# Side-chain replacements in a minibinder against restriction endonuclease subunit S

An arginine stood midway along a helical stretch of the target, the S subunit of a bacterial restriction endonuclease. On one side of it lay leucines, glutamates and a hydrophobic patch rich in aromatic rings, and on the other lay tyrosines and further charged residues. An 87-residue minibinder met this surface with two helices. All structures and effects described here were computational predictions, with nothing measured in a lab.

Target sequence: MSHINDLLNRLCPEGVERRPIGDWADLVRGHSMPKTDFTTTGVGAIHYGQIYTYYGTWTTQTISHVAAETAARLAKVNPGDLIITNTSENLNDVGKAVAWLGPQQIVTGGHASVLKHSQDPKFLAYWFQTPDFALQKRSLATGTKVIDVSAANLTKISVPLPPLDVQRAIADILDTFAKLEAELEAELRSRRAQYRHYRDELFTFREREREREREMGDHG

Starting binder sequence: MSEEQRERWERIEELFERLVELALELKRSTRDDREEERRDDREDREDRAEERARRGKRQVKLTKELVGAAREGLRELTQSVFEFAFS

Backbone model:
Amino acid sequence: MSHINDLLNRLCPEGVERRPIGDWADLVRGHSMPKTDFTTTGVGAIHYGQIYTYYGTWTTQTISHVAAETAARLAKVNPGDLIITNTSENLNDVGKAVAWLGPQQIVTGGHASVLKHSQDPKFLAYWFQTPDFALQKRSLATGTKVIDVSAANLTKISVPLPPLDVQRAIADILDTFAKLEAELEAELRSRRAQYRHYRDELFTFREREREREREMGDHG
Amino acid sequence: MSEEQRERWERIEELFERLVELALELKRSTRDDREEERRDDREDREDRAEERARRGKRQVKLTKELVGAAREGLRELTQSVFEFAFS
């Protein structure tokens, strides 16, 4: 664990440069993509609401699609791009990011911006989960009932950018633990199903025993 | 390294130790389930069914604790990595 601090001191002896997003990336605001545009097959699509409810830090697959004609008018998301939400009902959630790491170009809709960059996408996606980002977005968010952080305001966020090798090392460490958490969640679902099965077997056994006892008390 | 950073790393190490302990306990409980299945003909069938359900319930509890520890560990690690690197 202390090896990361030692690595940073060796590779970044004068510290890590912080740069506003606007200096090293482009943010492209998406266009309206209501859920009624979803199709069973087609071009992969990530709706901003799904970033809050379904996706984790990164993904290689989408749960939704749109027709190719519809996709043509929407913001394009290439492998390595991040999708960052611009709109939420609360400040803590706004600016949630997902890295797209699938092989195909997908699309996204309104209330989200596409971050186009040449950094490590997992490093950036994890960084957007930090208190550093949370503190900076607080001064840039607007609204009371519907909270918004515009693409223009997101470009003002300062991000620490170590060399790419360091970014990858940090992302690999964090991703190892994220995969462990995901595997344990799958294990939990499996254990719950097994328990329900055992519980149902016990109830069935007890019901059959009560029926057998009633049949043996046939004279009553 | 600040005292706050040192304390956070110690907490992360404790969470990993807890993860190992829980994983070993879950593994033992799972092995006990397999042993019970092999002894099916030796004991009262209701007692076996009830023990299986009770053990299954404990396995759910242990797995929930593992998920919680892993989630908290990831959150603490993420914060620590970026704090050490960039504060």
């Amino acid at each position: 664990m202390s090896h990361i601090n030692d690595l940073l001191n060796r590779l970044c002896p004068e510290g890590v440069e912080r740069r506003p997003i606007g200096d090293w990336a482009d943010l492209v605001r998406g266009h309206s993509m209501p859920k009624t545009d979803f199709t069973t097959t087609g071009v992969g699509a990530i709706h901003y609401g799904q970033i809050y409810t379904y996706y984790g830090t990164w993904t290689t697959q989408t749960i939704s699609h749109v027709a190719a004609e519809t996709a043509a008018r929407l913001a394009k998301v290439n492998p390595g791009d991040l999708i960052i939400t611009n709109t939420s009902e609360n400040l803590n959630d706004v600016g949630k990011a997902v890295a797209w790491l699938g092989p195909q170009q997908i699309v996204t809709g309104g209330h989200a911006s596409v971050l186009k960059h040449s950094q490590d996408p997992k490093f950036l996606a994890y960084w957007f989960q930090t208190p550093d980002f949370a503190l900076q977005k607080r001064s840039l968010a607007t609204g009371t009932k519907v909270i918004d952080v515009s693409a223009a305001n997101l470009t003002k966020i300062s991000v620490p950018l170590p060399p790419l090798d360091v970014q990858r090392a940090i992302a690999d460490i964090l991703d190892t633990f994220a995969k462990l958490e995901a595997e344990l969640e799958a294990e939990l679902r499996s254990r719950r199903a097994q328990y329900r099965h055992y519980r149902d077997e016990l109830f069935t056994f007890r019901e059959r025993e009560r029926e057998r006892e009633r049949e043996m008390g046939d004279h009553g | 390294m600040s005292e706050e950073q040192r304390e956070r790393w110690e907490r992360i190490e404790e969470l990993f130790e807890r993860l190992v302990e829980l994983a070993l306990e879950l593994k033992r409980s799972t092995r006990d389930d397999r042993e019970e299945e092999r002894r099916d003909d030796r004991e009262d069938r209701e007692d076996r069914a009830e023990e299986r359900a009770r053990r299954g319930k404990r396995q759910v509890k242990l797995t929930k604790e593992l998920v919680g520890a892993a989630r908290e560990g990831l959150r603490e690690l993420t914060q620590s990595v970026f704090e050490f690197a960039f504060s």

Each variant was made from the best design so far and compared with it. All replacements were in the binder.

## The two ends of the second helix

The Ala49Val variant was predicted to bind about as tightly as the starting design. Alanine had only grazed the target's Leu202, whereas the larger valine rested against both Leu202 and Glu201. The added contact brought no evident benefit, and alanine stayed.

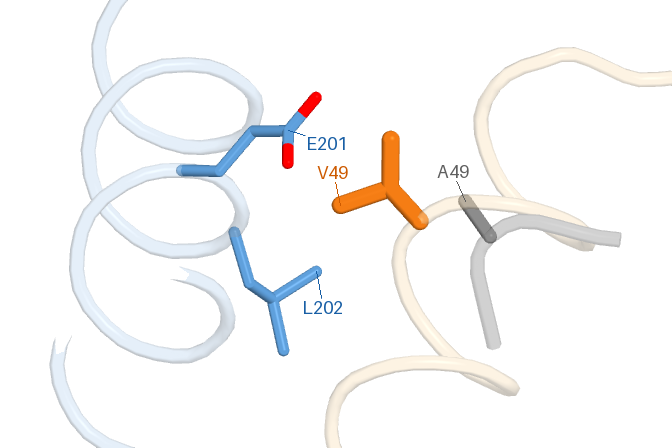
Ala49Val, with the old side chain in gray, the new one in orange and the target's Glu201 and Leu202 in blue. Each close-up shows one of several predicted models, with close polar atoms joined by dashes; some don't hold up in repeat predictions, and the text doesn't count them.

Phe82His was expected to reduce affinity. Phenylalanine had nestled among the target's Phe123, Tyr126, Trp127, Thr130 and Ile170. Histidine kept only Thr130 from that group and picked up Asp132, while other binder residues gained contacts near the target's N terminus. The smaller, more polar ring was probably a poor match for this largely hydrophobic pocket, and phenylalanine was retained.

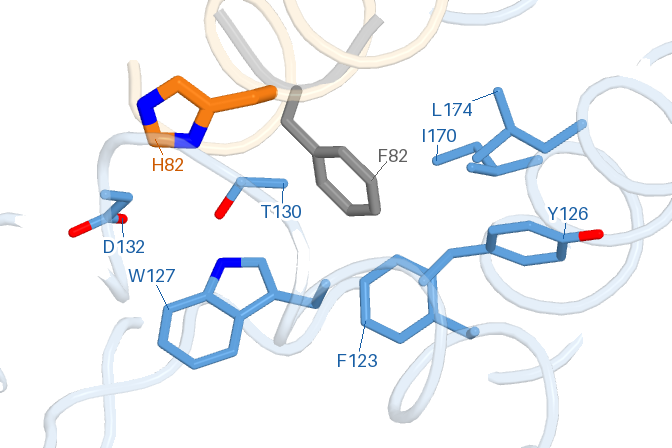
Phe82His among the target's Phe123, Tyr126, Trp127, Thr130, Asp132, Ile170 and Leu174.

## The acidic stretch of the first helix

With Glu37Trp, predicted affinity was essentially unchanged. Glutamate had brushed the target's Tyr198, and tryptophan lay against His197 instead, with some contacts shifting elsewhere. A large ring at this peripheral position seemed to offer no net advantage, and it was not adopted.

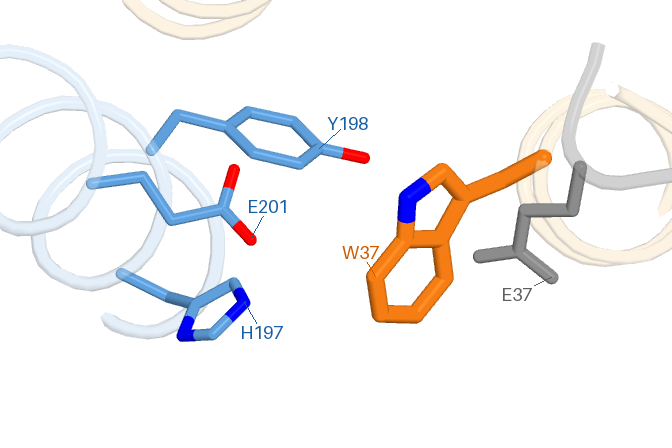
Glu37Trp beside the target's His197, Tyr198 and Glu201.

Asp33Glu made no appreciable difference to predicted binding. Aspartate had no lasting contact with the target, and glutamate, longer by one methylene, only just reached the target's Arg191 and Gln194. The starting sequence remained the best design so far.

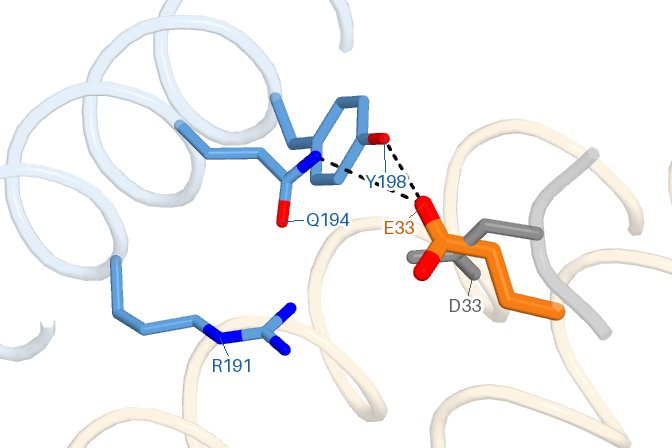
Asp33Glu with the target's Arg191, Gln194 and Tyr198.

## Around the target's Phe177

The Leu77Ala variant was predicted to bind much more tightly. Leucine, on the binder's second helix, had touched the target's Leu174 and Phe177, and alanine kept only Phe177. The first helix, however, made new contacts: its Trp9 met the target's Ile173 and Phe177, and its Ile12 also reached Phe177. Farther away, the binder's Gln59 lost its hydrogen bond to the target's Arg191.

One plausible reading was that leucine's bulk had held the first helix away from the target, and that alanine, small and well suited to a helix, let both helices settle around Phe177. Leu77Ala was carried forward.

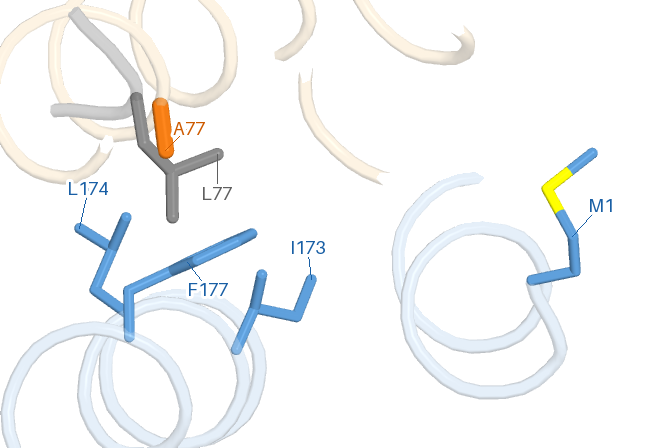
Leu77Ala with the target's Met1, Ile173, Leu174 and Phe177.

Leu19Asn was expected to enhance affinity further. On the first helix, leucine had contacted the target's Leu180, while asparagine lay against both Leu180 and Phe177. Its neighbours rearranged too. The binder's Leu15 gained the target's Phe177, its Leu22 gained Leu180, and its Phe16 exchanged Leu180 for Ile173, while its Trp9 and Ile12 left Phe177.

A polar amide is not an obvious partner for hydrophobic side chains, and no hydrogen bond from it to the target appeared. The benefit may therefore have come from a shorter reach or different shape that let the helix reseat. The design with both Leu77Ala and Leu19Asn became the best so far.

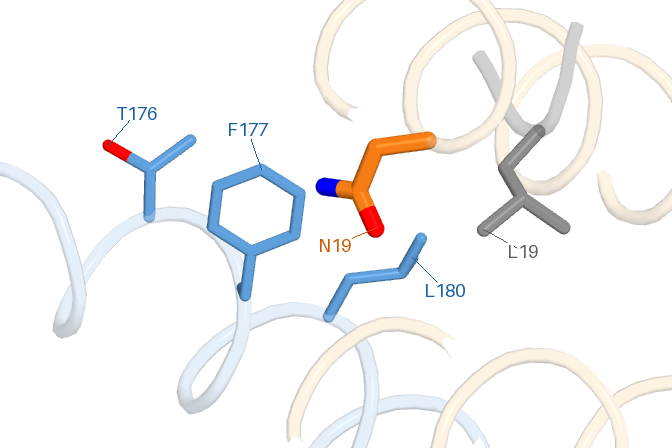
Leu19Asn, with the old binder laid onto the new pose, beside the target's Thr176, Phe177 and Leu180.

## Along the target's Tyr195 and Tyr198

Ala53Val left predicted affinity about level with that of the best design so far. Alanine had skimmed the target's Tyr195, Tyr198 and Leu202, and valine sat more fully against Tyr198, Arg199 and Leu202. Its lower helix propensity may have offset the extra contact. The replacement was not kept.

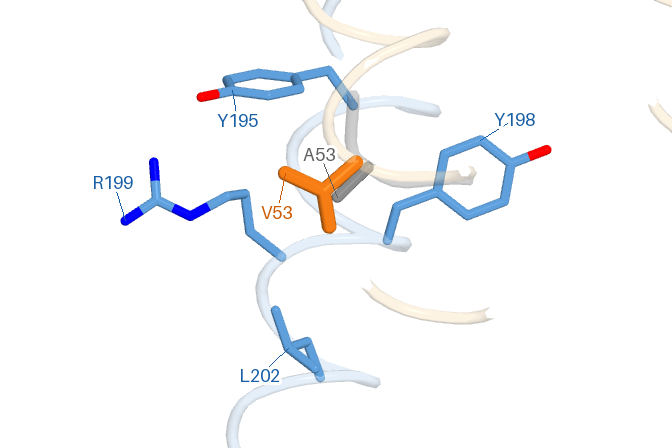
Ala53Val with the target's Tyr195, Tyr198, Arg199 and Leu202.

The charge reversal Lys57Glu was expected to have little effect on affinity. Both side chains leaned on the target's Tyr195, which suggested that this contact relied on their aliphatic stems more than on the charge at the tip. Lysine stayed.

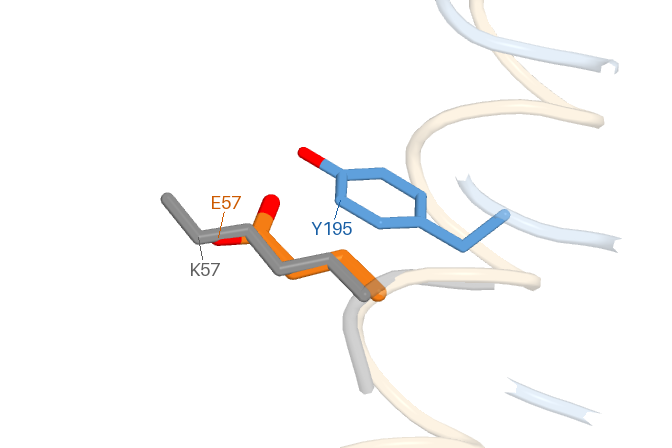
Lys57Glu next to the target's Tyr195.

For Gly56Ala, the prediction was similar binding. Glycine had scarcely reached the target's Tyr195, while the new methyl group met both Tyr195 and Tyr198. The binder's Arg52 also formed a salt bridge with the target's Glu201, and the two chains' N-terminal methionines touched. These additions did not explain the flat result, and glycine was retained.

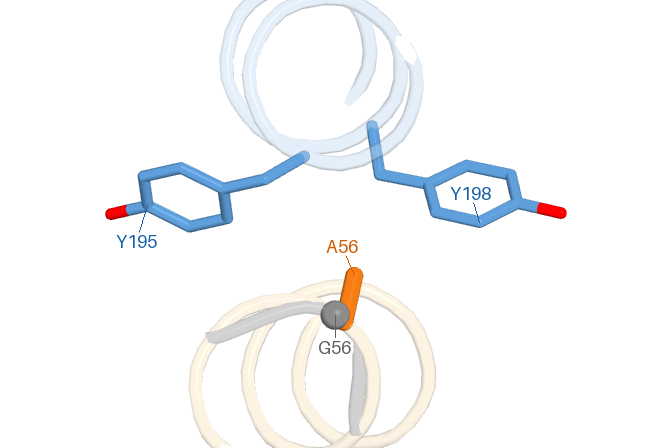
Gly56Ala beside the target's Tyr195 and Tyr198.

## Near the target's Thr130 and Pro131

Gln79Lys was predicted to neither tighten nor weaken binding noticeably. Glutamine and lysine each rested on the target's Pro131, and the new positive charge found no salt-bridge partner. The variant was set aside.

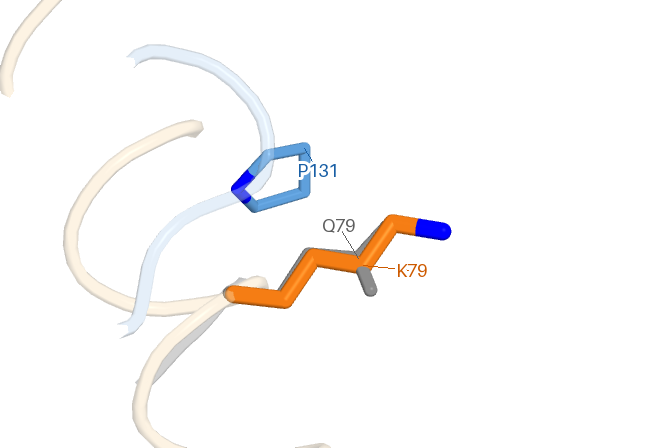
Gln79Lys next to the target's Pro131.

Expected affinity also held steady with Thr78Ile. Threonine had contacted the target's Leu174, and isoleucine kept that contact while extending to Tyr126, Gln129 and Thr130. The broader footprint gave no clue as to why nothing was gained, and threonine remained.

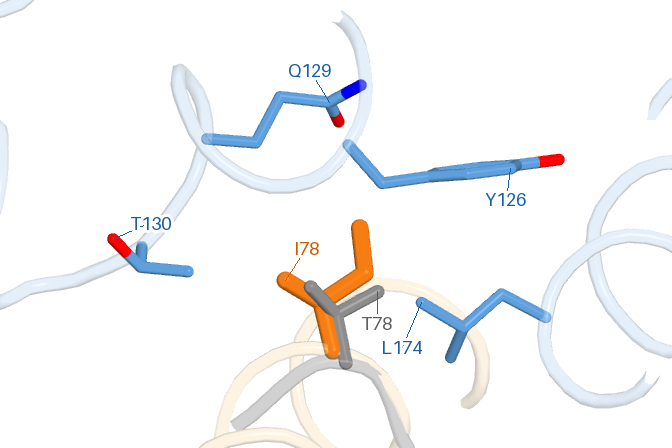
Thr78Ile with the target's Tyr126, Gln129, Thr130 and Leu174.

## Around the target's Glu187 and Arg191

The Ser29Asp variant was predicted to bind more weakly. Serine, on the first helix, had formed a hydrogen bond with the target's Arg191, and aspartate turned this into a salt bridge. Elsewhere, the binder's Gln59 lost its hydrogen bond to Arg191 and its Glu46 lost a salt bridge to the target's Arg206, although its Arg52 gained one with Glu201. The new charge pair may not have repaid the cost of desolvating a carboxylate, or it may have shifted the binder unfavorably. Serine was kept.

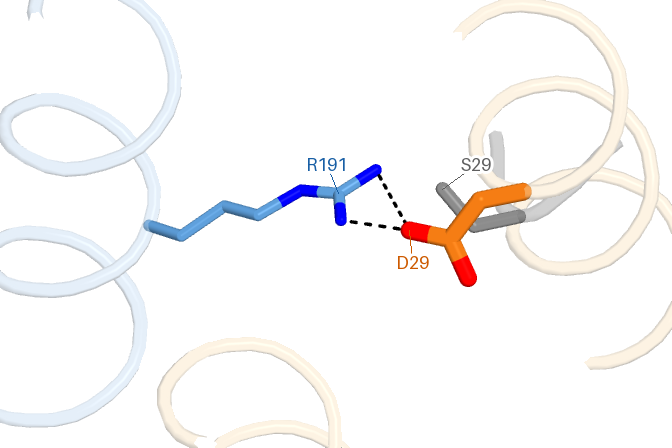
Ser29Asp beside the target's Arg191.

Ser29Ala, at the same position, was expected to leave affinity about where it was. Alanine made no stable target contact, and the binder's Thr30, Gln59 and Thr63 all lost hydrogen bonds to the target's Arg191, which paired with the binder's Asp33 instead. Those hydrogen bonds thus appeared replaceable, so the penalty for Ser29Asp more likely came from introducing aspartate than from removing serine. Alanine was not carried forward.

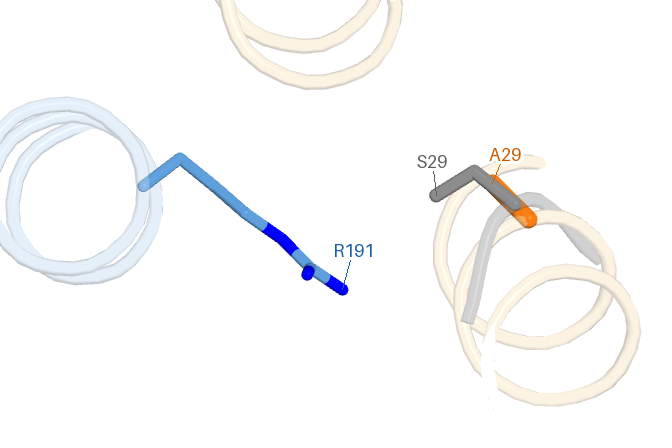
Ser29Ala beside the target's Arg191.

Thr30Gln produced no clear change in predicted binding. Threonine's hydrogen bond to the target's Arg191 gave way to one between glutamine and the target's Glu187, and the binder's Arg52 gained a salt bridge with Glu201. One polar contact apparently stood in for another, and threonine stayed.

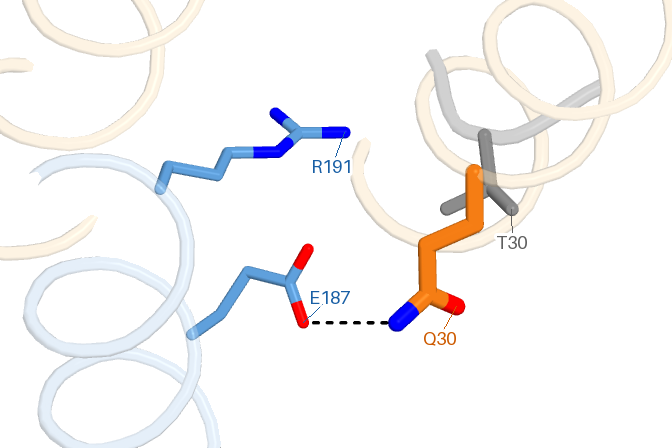
Thr30Gln with the target's Glu187 and Arg191.

With Leu26Glu, the binder was predicted to bind more weakly. Leucine had lain across the target's Glu183, Leu184 and Glu187. Glutamate still touched Leu184 and Glu187, but it brought its negative charge close to that of Glu187. The binder's Ser29 also lost its hydrogen bond to Arg191, while its Arg52 paired with Glu201. Since Ser29Ala had tolerated the loss of that hydrogen bond, charge repulsion and poorer hydrophobic cover were the likelier causes. Leucine was retained.

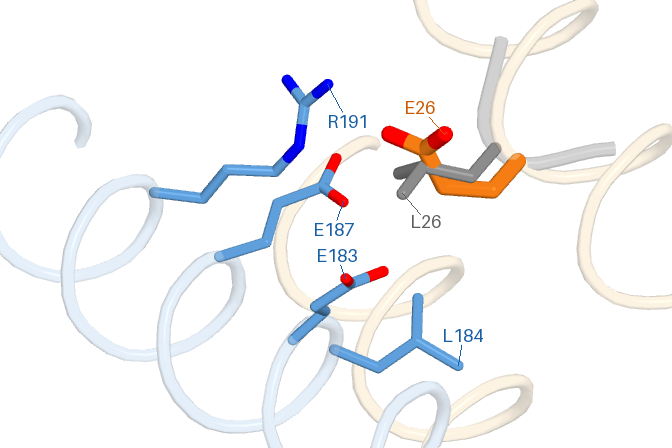
Leu26Glu with the target's Glu183, Leu184, Glu187 and Arg191.

## The whole interface

The best design overall carried Leu19Asn and Leu77Ala. It was predicted to bind much more tightly than the starting design, and its interface was modelled with confidence.

Final binder sequence: MSEEQRERWERIEELFERNVELALELKRSTRDDREEERRDDREDREDRAEERARRGKRQVKLTKELVGAAREGLREATQSVFEFAFS

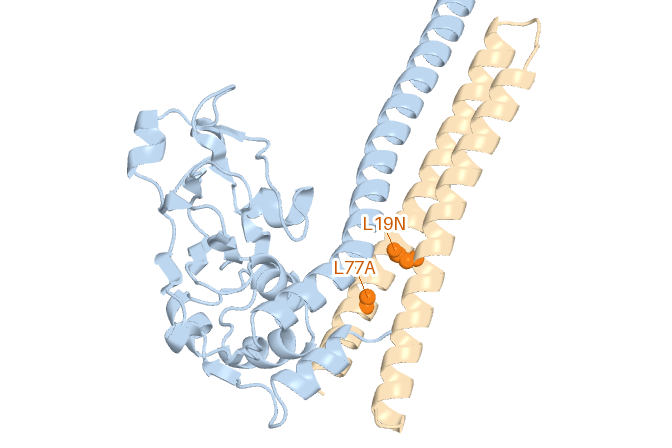
The final complex, with the target in pale blue, the binder in pale orange and the side chains changed by Leu19Asn and Leu77Ala as orange spheres.

The predictions favored a long, mostly hydrophobic binder face that left room around the target's Phe177. There, a small alanine at binder position 77 and a compact asparagine at 19 each did better than leucine, with the binder's Leu15, Phe16, Leu22 and Leu74 supplying the surrounding nonpolar contact. Binder position 82 favored phenylalanine over histidine in the aromatic pocket, and position 26 favored leucine over glutamate against the target's Leu184 and Glu187. The binder's Val60, Val67, Val81 and Phe86 extended this face, and its Arg71 formed salt bridges with the target's Glu181 and Glu185, although none of these was varied.

Near the target's Arg191, neutral side chains were tolerated: serine or alanine at binder position 29, and threonine or glutamine at 30. Extra bulk at 33, 37, 49, 53, 56 or 78 and altered charge at 57 or 79 brought no predicted gain. Above all, the predictions favored avoiding a polar ring at 82, acidic side chains at 26 and 29, and crowding where the two binder helices met the target's Phe177.